A glutamate at the start of a helix is the most distinctive residue of this site, a negative charge on a surface that runs through small and hydrophobic side chains to a β-strand and a loop. The target is a Roadblock/LAMTOR2 domain-containing protein from Candidatus Lokiarchaeota.

Target sequence: MSLNESDAQELSAYLANITSNTELDALALVSREGMRLAFSAVPGYKINPDSLCAMGAVLLQSGEESVAKIGFNKLIEVVLRGKKSFMVISSAGRFFLIGASQVIQDLGKTVTVFRYYAGKIAEIYP

Starting 91-residue minibinder: DKSDGFVRVRNPEVVDALLDFIERLFKENGISLSGVSIEELKKEDISILINEKNGLLLFYDKKKGSFSITKLPKEIIKAIRKEKEKLEKRQ

Here is the predicted structure of the unmutated complex.
Amino acid sequence: MSLNESDAQELSAYLANITSNTELDALALVSREGMRLAFSAVPGYKINPDSLCAMGAVLLQSGEESVAKIGFNKLIEVVLRGKKSFMVISSAGRFFLIGASQVIQDLGKTVTVFRYYAGKIAEIYP
Amino acid sequence: DKSDGFVRVRNPEVVDALLDFIERLFKENGISLSGVSIEELKKEDISILINEKNGLLLFYDKKKGSFSITKLPKEIIKAIRKEKEKLEKRQ
């Protein structure tokens, strides 16, 4: 469950497109086991990337278990919206994506962009 | 397309020298790496990949199969690419 250099180059383009089209402070690509595979953040970002990845993995797993227990459709994303901040976690095939921001300008657009690129990643890495 | 792709540095001697340059350049310009330190990068077997057009600096860790990216101002990424060329000519 690791990336080769060609994967890194291809995935970096998807991650850069997400950051270019959103207000995210940080973005991570994570294995289903919670291992950080890729990370991008604004200069000087202070949150530990591995901590962010571990938190995202727990939240996604909990959400997946919850919807399954009540018979809902398969979970595709979790959004944690605070007063001035948010976190988005999306399934992306064998991986998942975590995004975080300390501002909310257009959360709807951010979720849409996130879902689109998570889908593209899932097509290549089912 | 290929003209918009990454140029790569894998030679450990060039990688170490380029990391020293990047550290100095970042200090001079008030830039910090997030989630990784130059000291840690020097201990690992990494490749440095530079996409000047898109302003991307990528550190790929071959042993872990993981990477980090930083988007940089045009002048900063250009300076890094130029230093890479200088260092490679010394080979």

Every structure and binding outcome here is a computed prediction, not a measurement.

The binder's fourth strand initially pairs with the backbone of target Leu37 and Phe39, placing binder Phe67 between the target's helix and strand. Binder Arg8 and Arg10 form salt bridges with the glutamate, target Glu5. Each mutant is made from the best design so far, called the reference, and all changes are to the binder.

For the mutant with Asp4 to Phe and Thr70 to Val, predicted affinity rises relative to the starting design. Asp4, in a loop, has no stable contact, whereas the ring lies against target Gln9 and Glu10. Position 70 stays off the interface, so the ring is the likelier cause, though it is not tested alone. Both changes enter the reference.

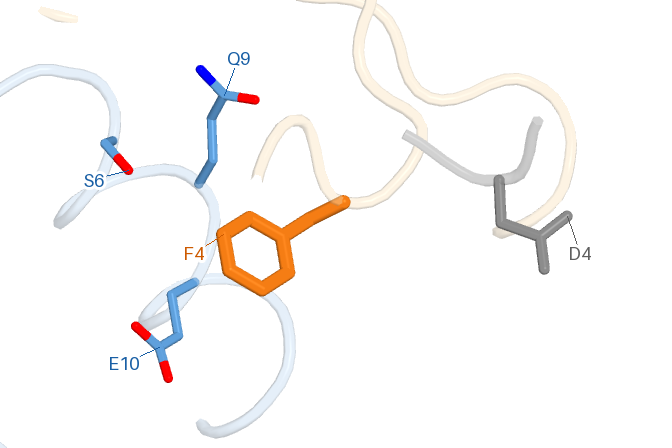
Asp4 to Phe near target Ser6, Gln9 and Glu10, with the old binder laid onto the new pose (old side chain gray, new orange, target blue). Dashes in these pictures mark polar contacts in a single prediction; the text follows the consensus of the predictions, so the two can differ.

The mutant with Lys2 to Arg, Phe6 to Asn and Phe67 to Trp is set against the reference, and its predicted binding is far inferior. Phe67 normally nestles among target Leu3, Ala8, Leu11, Ser12, Leu15 and Ala38. Tryptophan may fit that pocket poorly, but no reliable pose emerges to show which change is responsible.

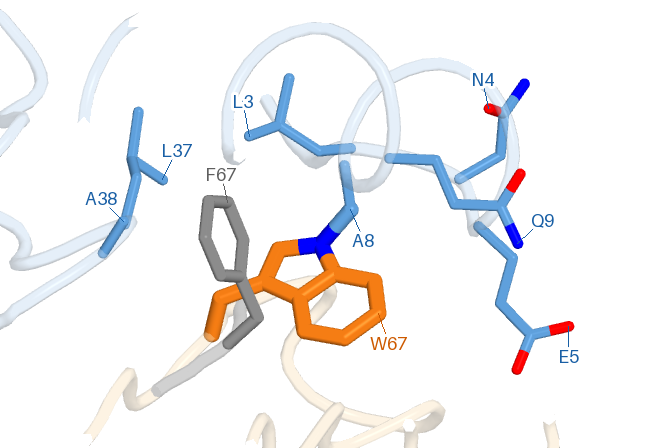
Phe67 to Trp near target Leu3, Ala8, Leu37 and Ala38.

Built with Phe4 to Met and Gly65 to Pro, the next mutant is predicted to be the weaker binder. Met4 gives up the ring's contacts and only grazes target Ala13. Proline, lacking an amide hydrogen, rests against target Leu3 without glycine's backbone hydrogen bond. Pairing with target Phe39 also disappears, suggesting a disturbance along the fourth strand.

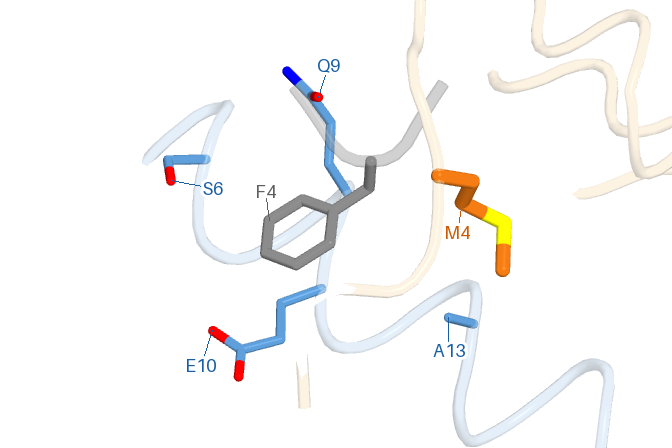
Phe4 to Met near target Gln9, Glu10 and Ala13.

With Phe4 to Tyr and Ser34 to Gly, computed affinity stays about level. Tyrosine preserves the packing against target Gln9 and Glu10. Ser34's hydrogen bond to the backbone of target Tyr45 goes, but its loop neighbour, binder Gly35, makes one instead, which may compensate. Neither change is kept.

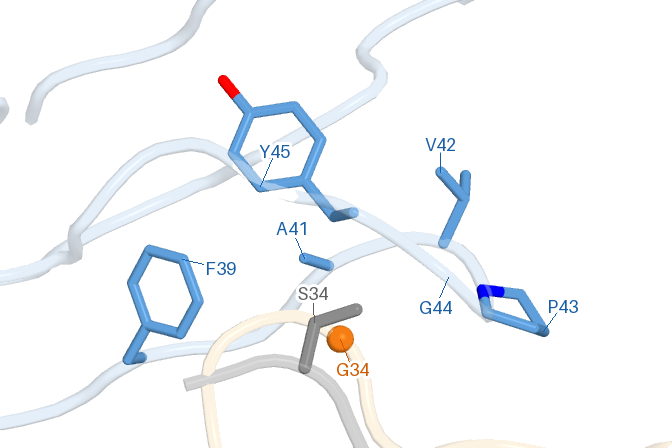
Ser34 to Gly beside target Phe39 and Ala41 through Tyr45.

Set against the reference, the mutant with Leu49 to Pro and Phe67 to Leu shows far inferior modelled binding. Leu67 keeps the strand pairing but, within the pocket, reaches only target Ala8 and Ala38. Proline, ill suited to the second strand, loses Leu49's contacts with target Glu5 and Gln9. Either loss could matter.

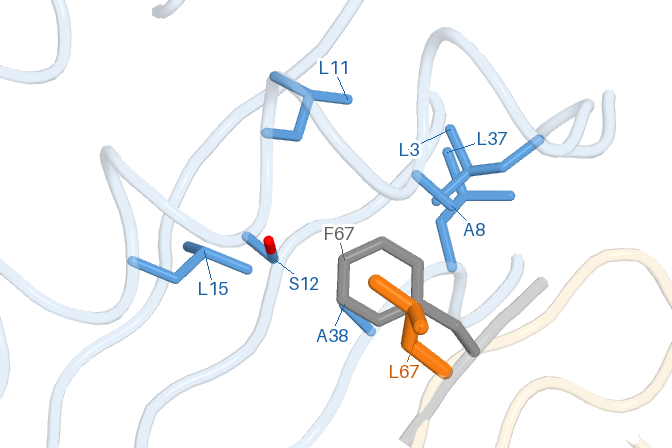
Phe67 to Leu among target Leu3, Ala8, Leu11, Leu15 and Ala38.

The mutant carrying Tyr60 to Leu and Gly65 to Ala is expected to be much the weaker binder. In the reference, Tyr60 on the third strand covers target Leu3, Asn4, Glu5 and Ala8, and both it and Gly65 hydrogen-bond to the target backbone. Losing the ring and hydroxyl, or glycine's flexibility, could undo this, though the mutant cannot be placed with confidence.

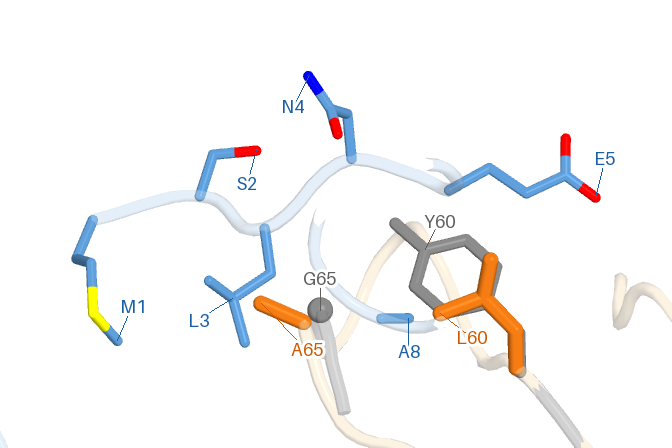
Tyr60 to Leu and Gly65 to Ala near target Leu3, Asn4, Glu5 and Ala8.

For Ser32 to Asn, Ser47 to Asp and Leu56 to Tyr, predicted affinity falls. Asp47, on the second strand, puts a negative charge beside target Glu5, making repulsion one plausible cause. Asn32 still bonds to target Gly44, and Tyr56 still meets target Ala16, with no new partner for its extra bulk.

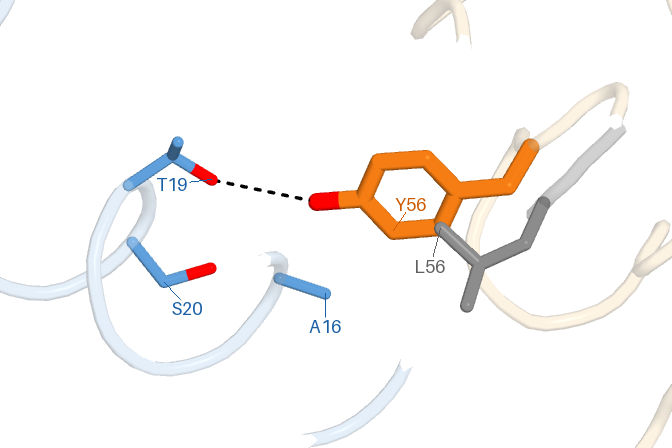
Leu56 to Tyr near target Ala16, Thr19 and Ser20.

When the mutant with Phe67 to Leu and Ile69 to Thr is compared with the reference, its computed binding is far inferior. Both changes shrink hydrophobic side chains on one face of the pairing strand, where Ile69 ordinarily meets target Ser12 and Ser40. Lost packing is a reasonable inference, but there is no trustworthy pose to confirm it.

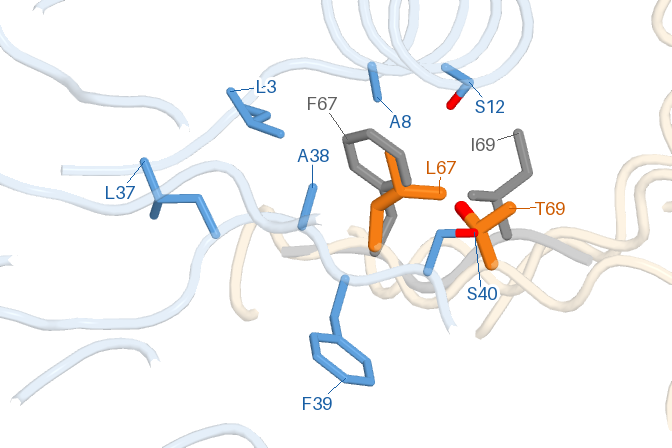
Phe67 to Leu and Ile69 to Thr near target Ser12 and Leu37 through Ser40.

Made with Phe4 to Asn and Ser66 to Ile, the next mutant is the weaker binder in prediction. Small, polar Asn4 merely brushes target Gln9, probably forfeiting what the ring provides. Ile66 lies against target Leu37 as serine does, and a new hydrogen bond from binder Lys71 to target Ser20 apparently cannot compensate.

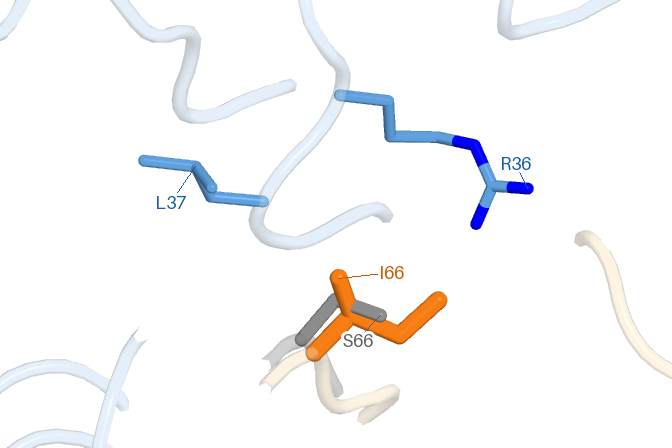
Ser66 to Ile beside target Arg36 and Leu37.

For Leu58 to Phe, Ser66 to Gly and Phe67 to Gln, modelled affinity falls steeply. Glutamine offers a polar amide to a largely hydrophobic pocket, glycine may loosen the pairing strand, and Phe58 may crowd target Ala8 and Gln9, where leucine fits. Without a dependable pose, these remain guesses.

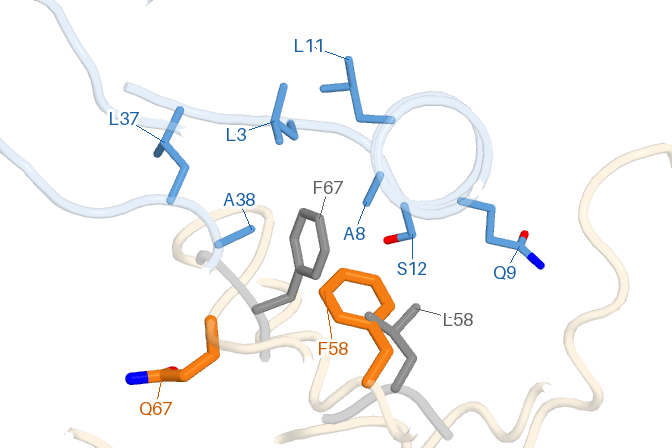
Phe67 to Gln and Leu58 to Phe near target Leu3, Ala8, Gln9 and Ala38.

The mutant with Ser32 to Glu, Asn54 to Leu and Ser68 to Asn is set against the reference, and its predicted binding is superior. Glu32 keeps the hydrogen bond to the backbone of target Gly44 and adds packing there, while the backbone of binder Gly35 gains a bond to target Arg36. Positions 54 and 68 remain marginal, and binder Arg8 loses its packing against target Glu5. A better seated loop may explain the gain, and all three changes join the reference.

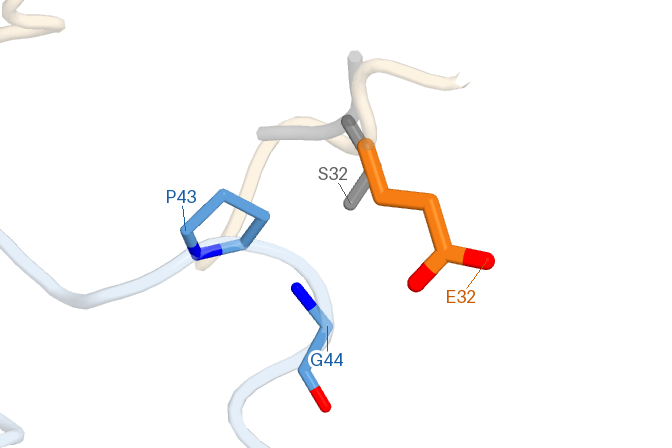
Ser32 to Glu beside target Pro43 and Gly44.

Built with Arg8 to Gln, Phe67 to Leu and Asn68 to Thr, the next mutant is computed to bind far more weakly. The salt bridge from position 8 to target Glu5 becomes a hydrogen bond, and position 68 stays peripheral. Leu67 again packs against only target Ala8 and Ala38. Every mutant with this leucine fares badly, which points to an underfilled pocket.

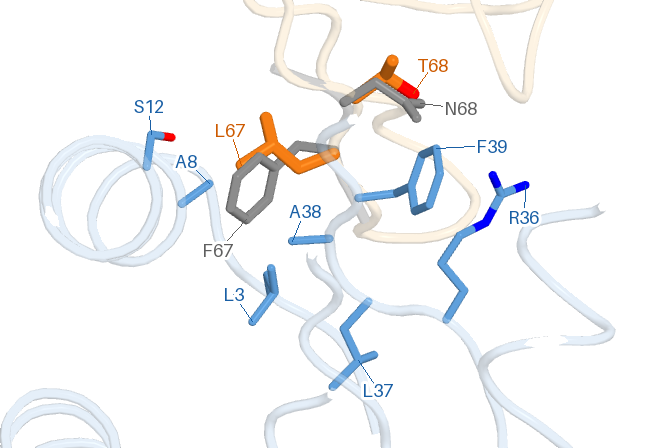
Phe67 to Leu and Asn68 to Thr near target Ala8 and Arg36 through Phe39.

With Lys2 to Tyr and Arg10 to Glu, predicted affinity stays about level. Tyr2 makes no lasting contact, and Glu10 replaces a salt bridge with a like charge near target Glu5. The contacts do not readily explain this tolerance, though a loop may accommodate repulsion. The reference is unchanged.

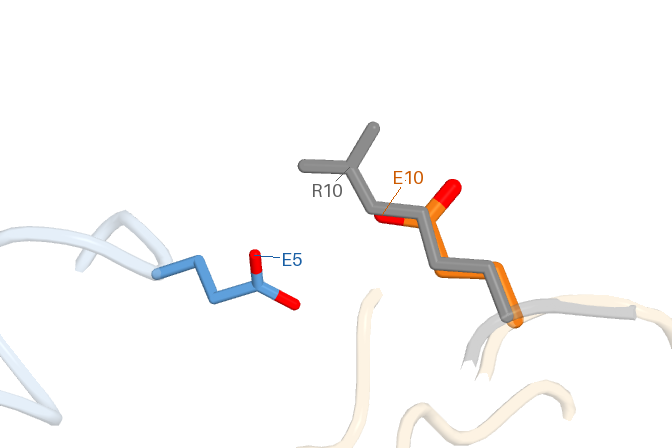
Arg10 to Glu beside target Glu5.

Compared with the reference, the mutant with Phe4 to Leu and Phe6 to Glu shows inferior modelled binding. Leu4 reaches target Gln9 but not Glu10, and binder Glu6 loses the contact its ring made with Gln9. Flat rings seem to cover this stretch of helix better.

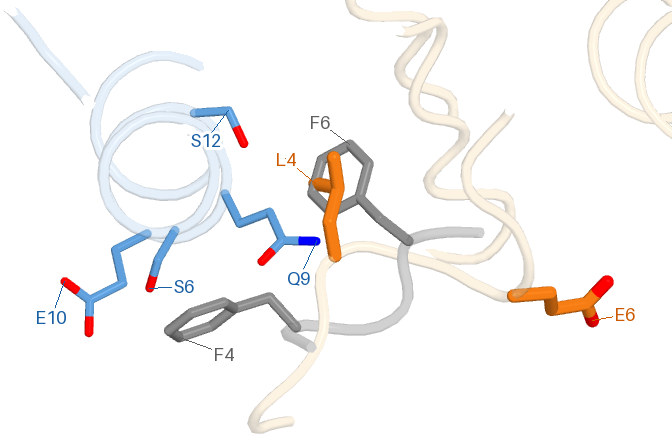
Phe4 to Leu and Phe6 to Glu near target Ser6, Gln9, Glu10 and Ser12.

The mutant built with Glu32 to Met and Ile69 to Tyr is predicted to be the stronger binder. Tyr69 keeps contact with target Leu15 and Ser40, adds packing against Phe39, and moves its backbone hydrogen bond from Phe39 to Ser40. It leaves target Ser12, which binder Leu56 and Leu58 now cover. Met32 only skims target Pro43 and Gly44, so tyrosine is the likelier contributor. Both changes are carried forward.

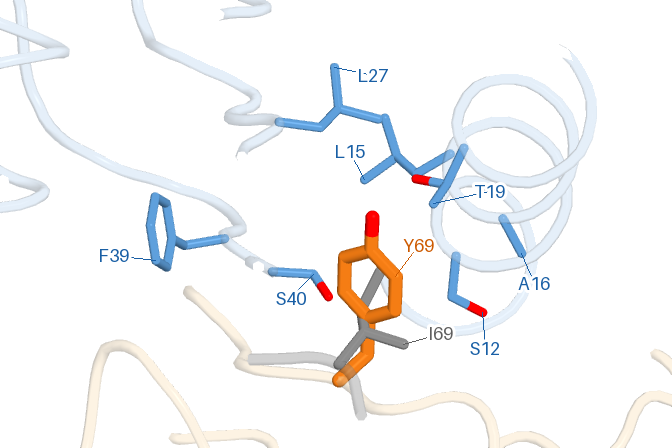
Ile69 to Tyr among target Ser12, Leu15, Phe39 and Ser40.

For Leu56 to Ala and Lys64 to Leu, expected affinity falls sharply. Leu56, on the third strand, spans target Ser12 and Ala16, and alanine holds neither. Position 64 just grazes target Ser2 either way, so lost packing against the helix is the probable cause.

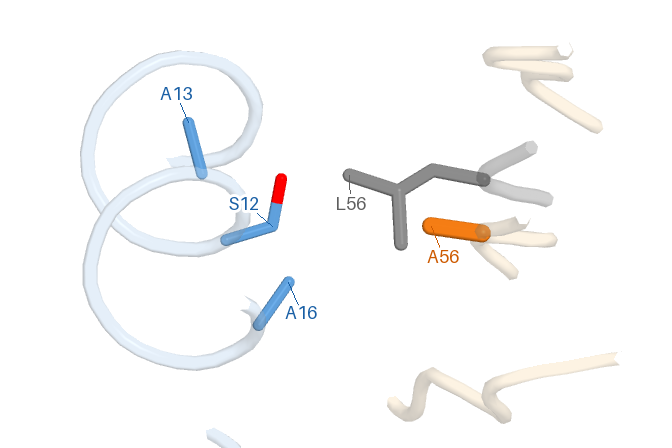
Leu56 to Ala near target Ser12, Ala13 and Ala16.

Set against the reference, the mutant with Ser3 to Val, Lys64 to His and Asn68 to Glu has inferior computed binding. Glu68 gains a salt bridge with target Arg36, but binder Gly35 loses its bond to that arginine. Val3 and His64 make only glancing contacts, and binder Phe4 comes off target Gln9 and Glu10. These losses may outweigh the new charge pair.

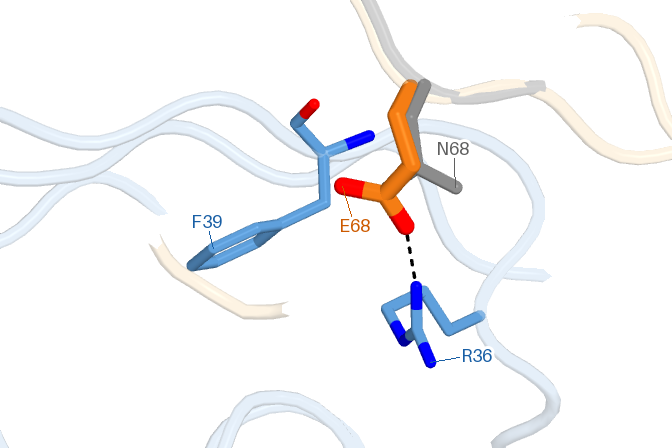
Asn68 to Glu near target Arg36 and Phe39.

Made with Arg10 to Thr, Leu49 to Ala and Tyr69 to Trp, this mutant is modelled as the weaker binder. Trp69 reaches further, adding target Leu27 and Ala38. However, Thr10 and Ala49 both let go of target Glu5, and binder Leu56 and Leu58 leave target Ser12. The tryptophan's own effect cannot be separated from these losses.

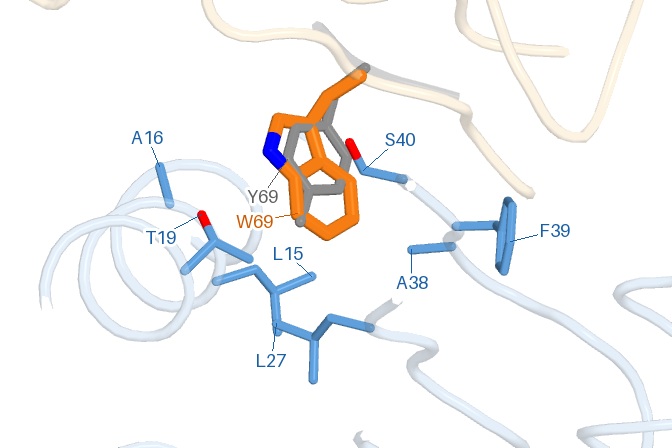
Tyr69 to Trp among target Leu15, Leu27, Ala38, Phe39 and Ser40.

The best design overall is the reference established by Glu32 to Met and Ile69 to Tyr. It differs from the start by Phe4, Met32, Leu54, Asn68, Tyr69 and Val70, and is predicted to bind far better, with a confidently modelled interface.

Final sequence: DKSFGFVRVRNPEVVDALLDFIERLFKENGIMLSGVSIEELKKEDISILINEKLGLLLFYDKKKGSFNYVKLPKEIIKAIRKEKEKLEKRQ

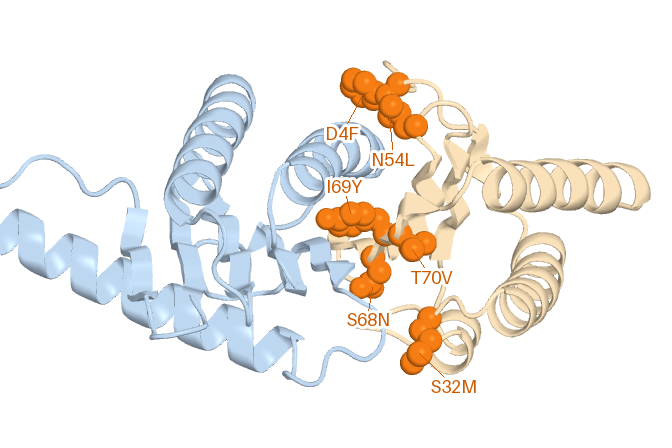
The final complex, with the target pale blue, the binder pale orange and side chains that differ from the start as orange spheres.

The predictions favor a binder strand laid along target Leu37 through Ser40, with Phe67 filling the pocket between helix and strand and Tyr69 covering target Leu15 and Phe39. Binder Tyr60 and Gly65 hold the backbone at target Leu3, Leu56 and Leu58 cover the helix's small side chains, and an aromatic ring at position 4 lies over target Gln9 and Glu10. Around target Glu5, the favored design keeps binder Arg8, Ser47 and Leu49, while the charge at position 10 appears dispensable. Since changes always come in groups, these preferences are inferences. The predictions argue against replacing Phe67 or Tyr60, shortening Leu56, putting proline in the interface strands or an acid at position 47, and gaining a salt bridge at the expense of existing packing.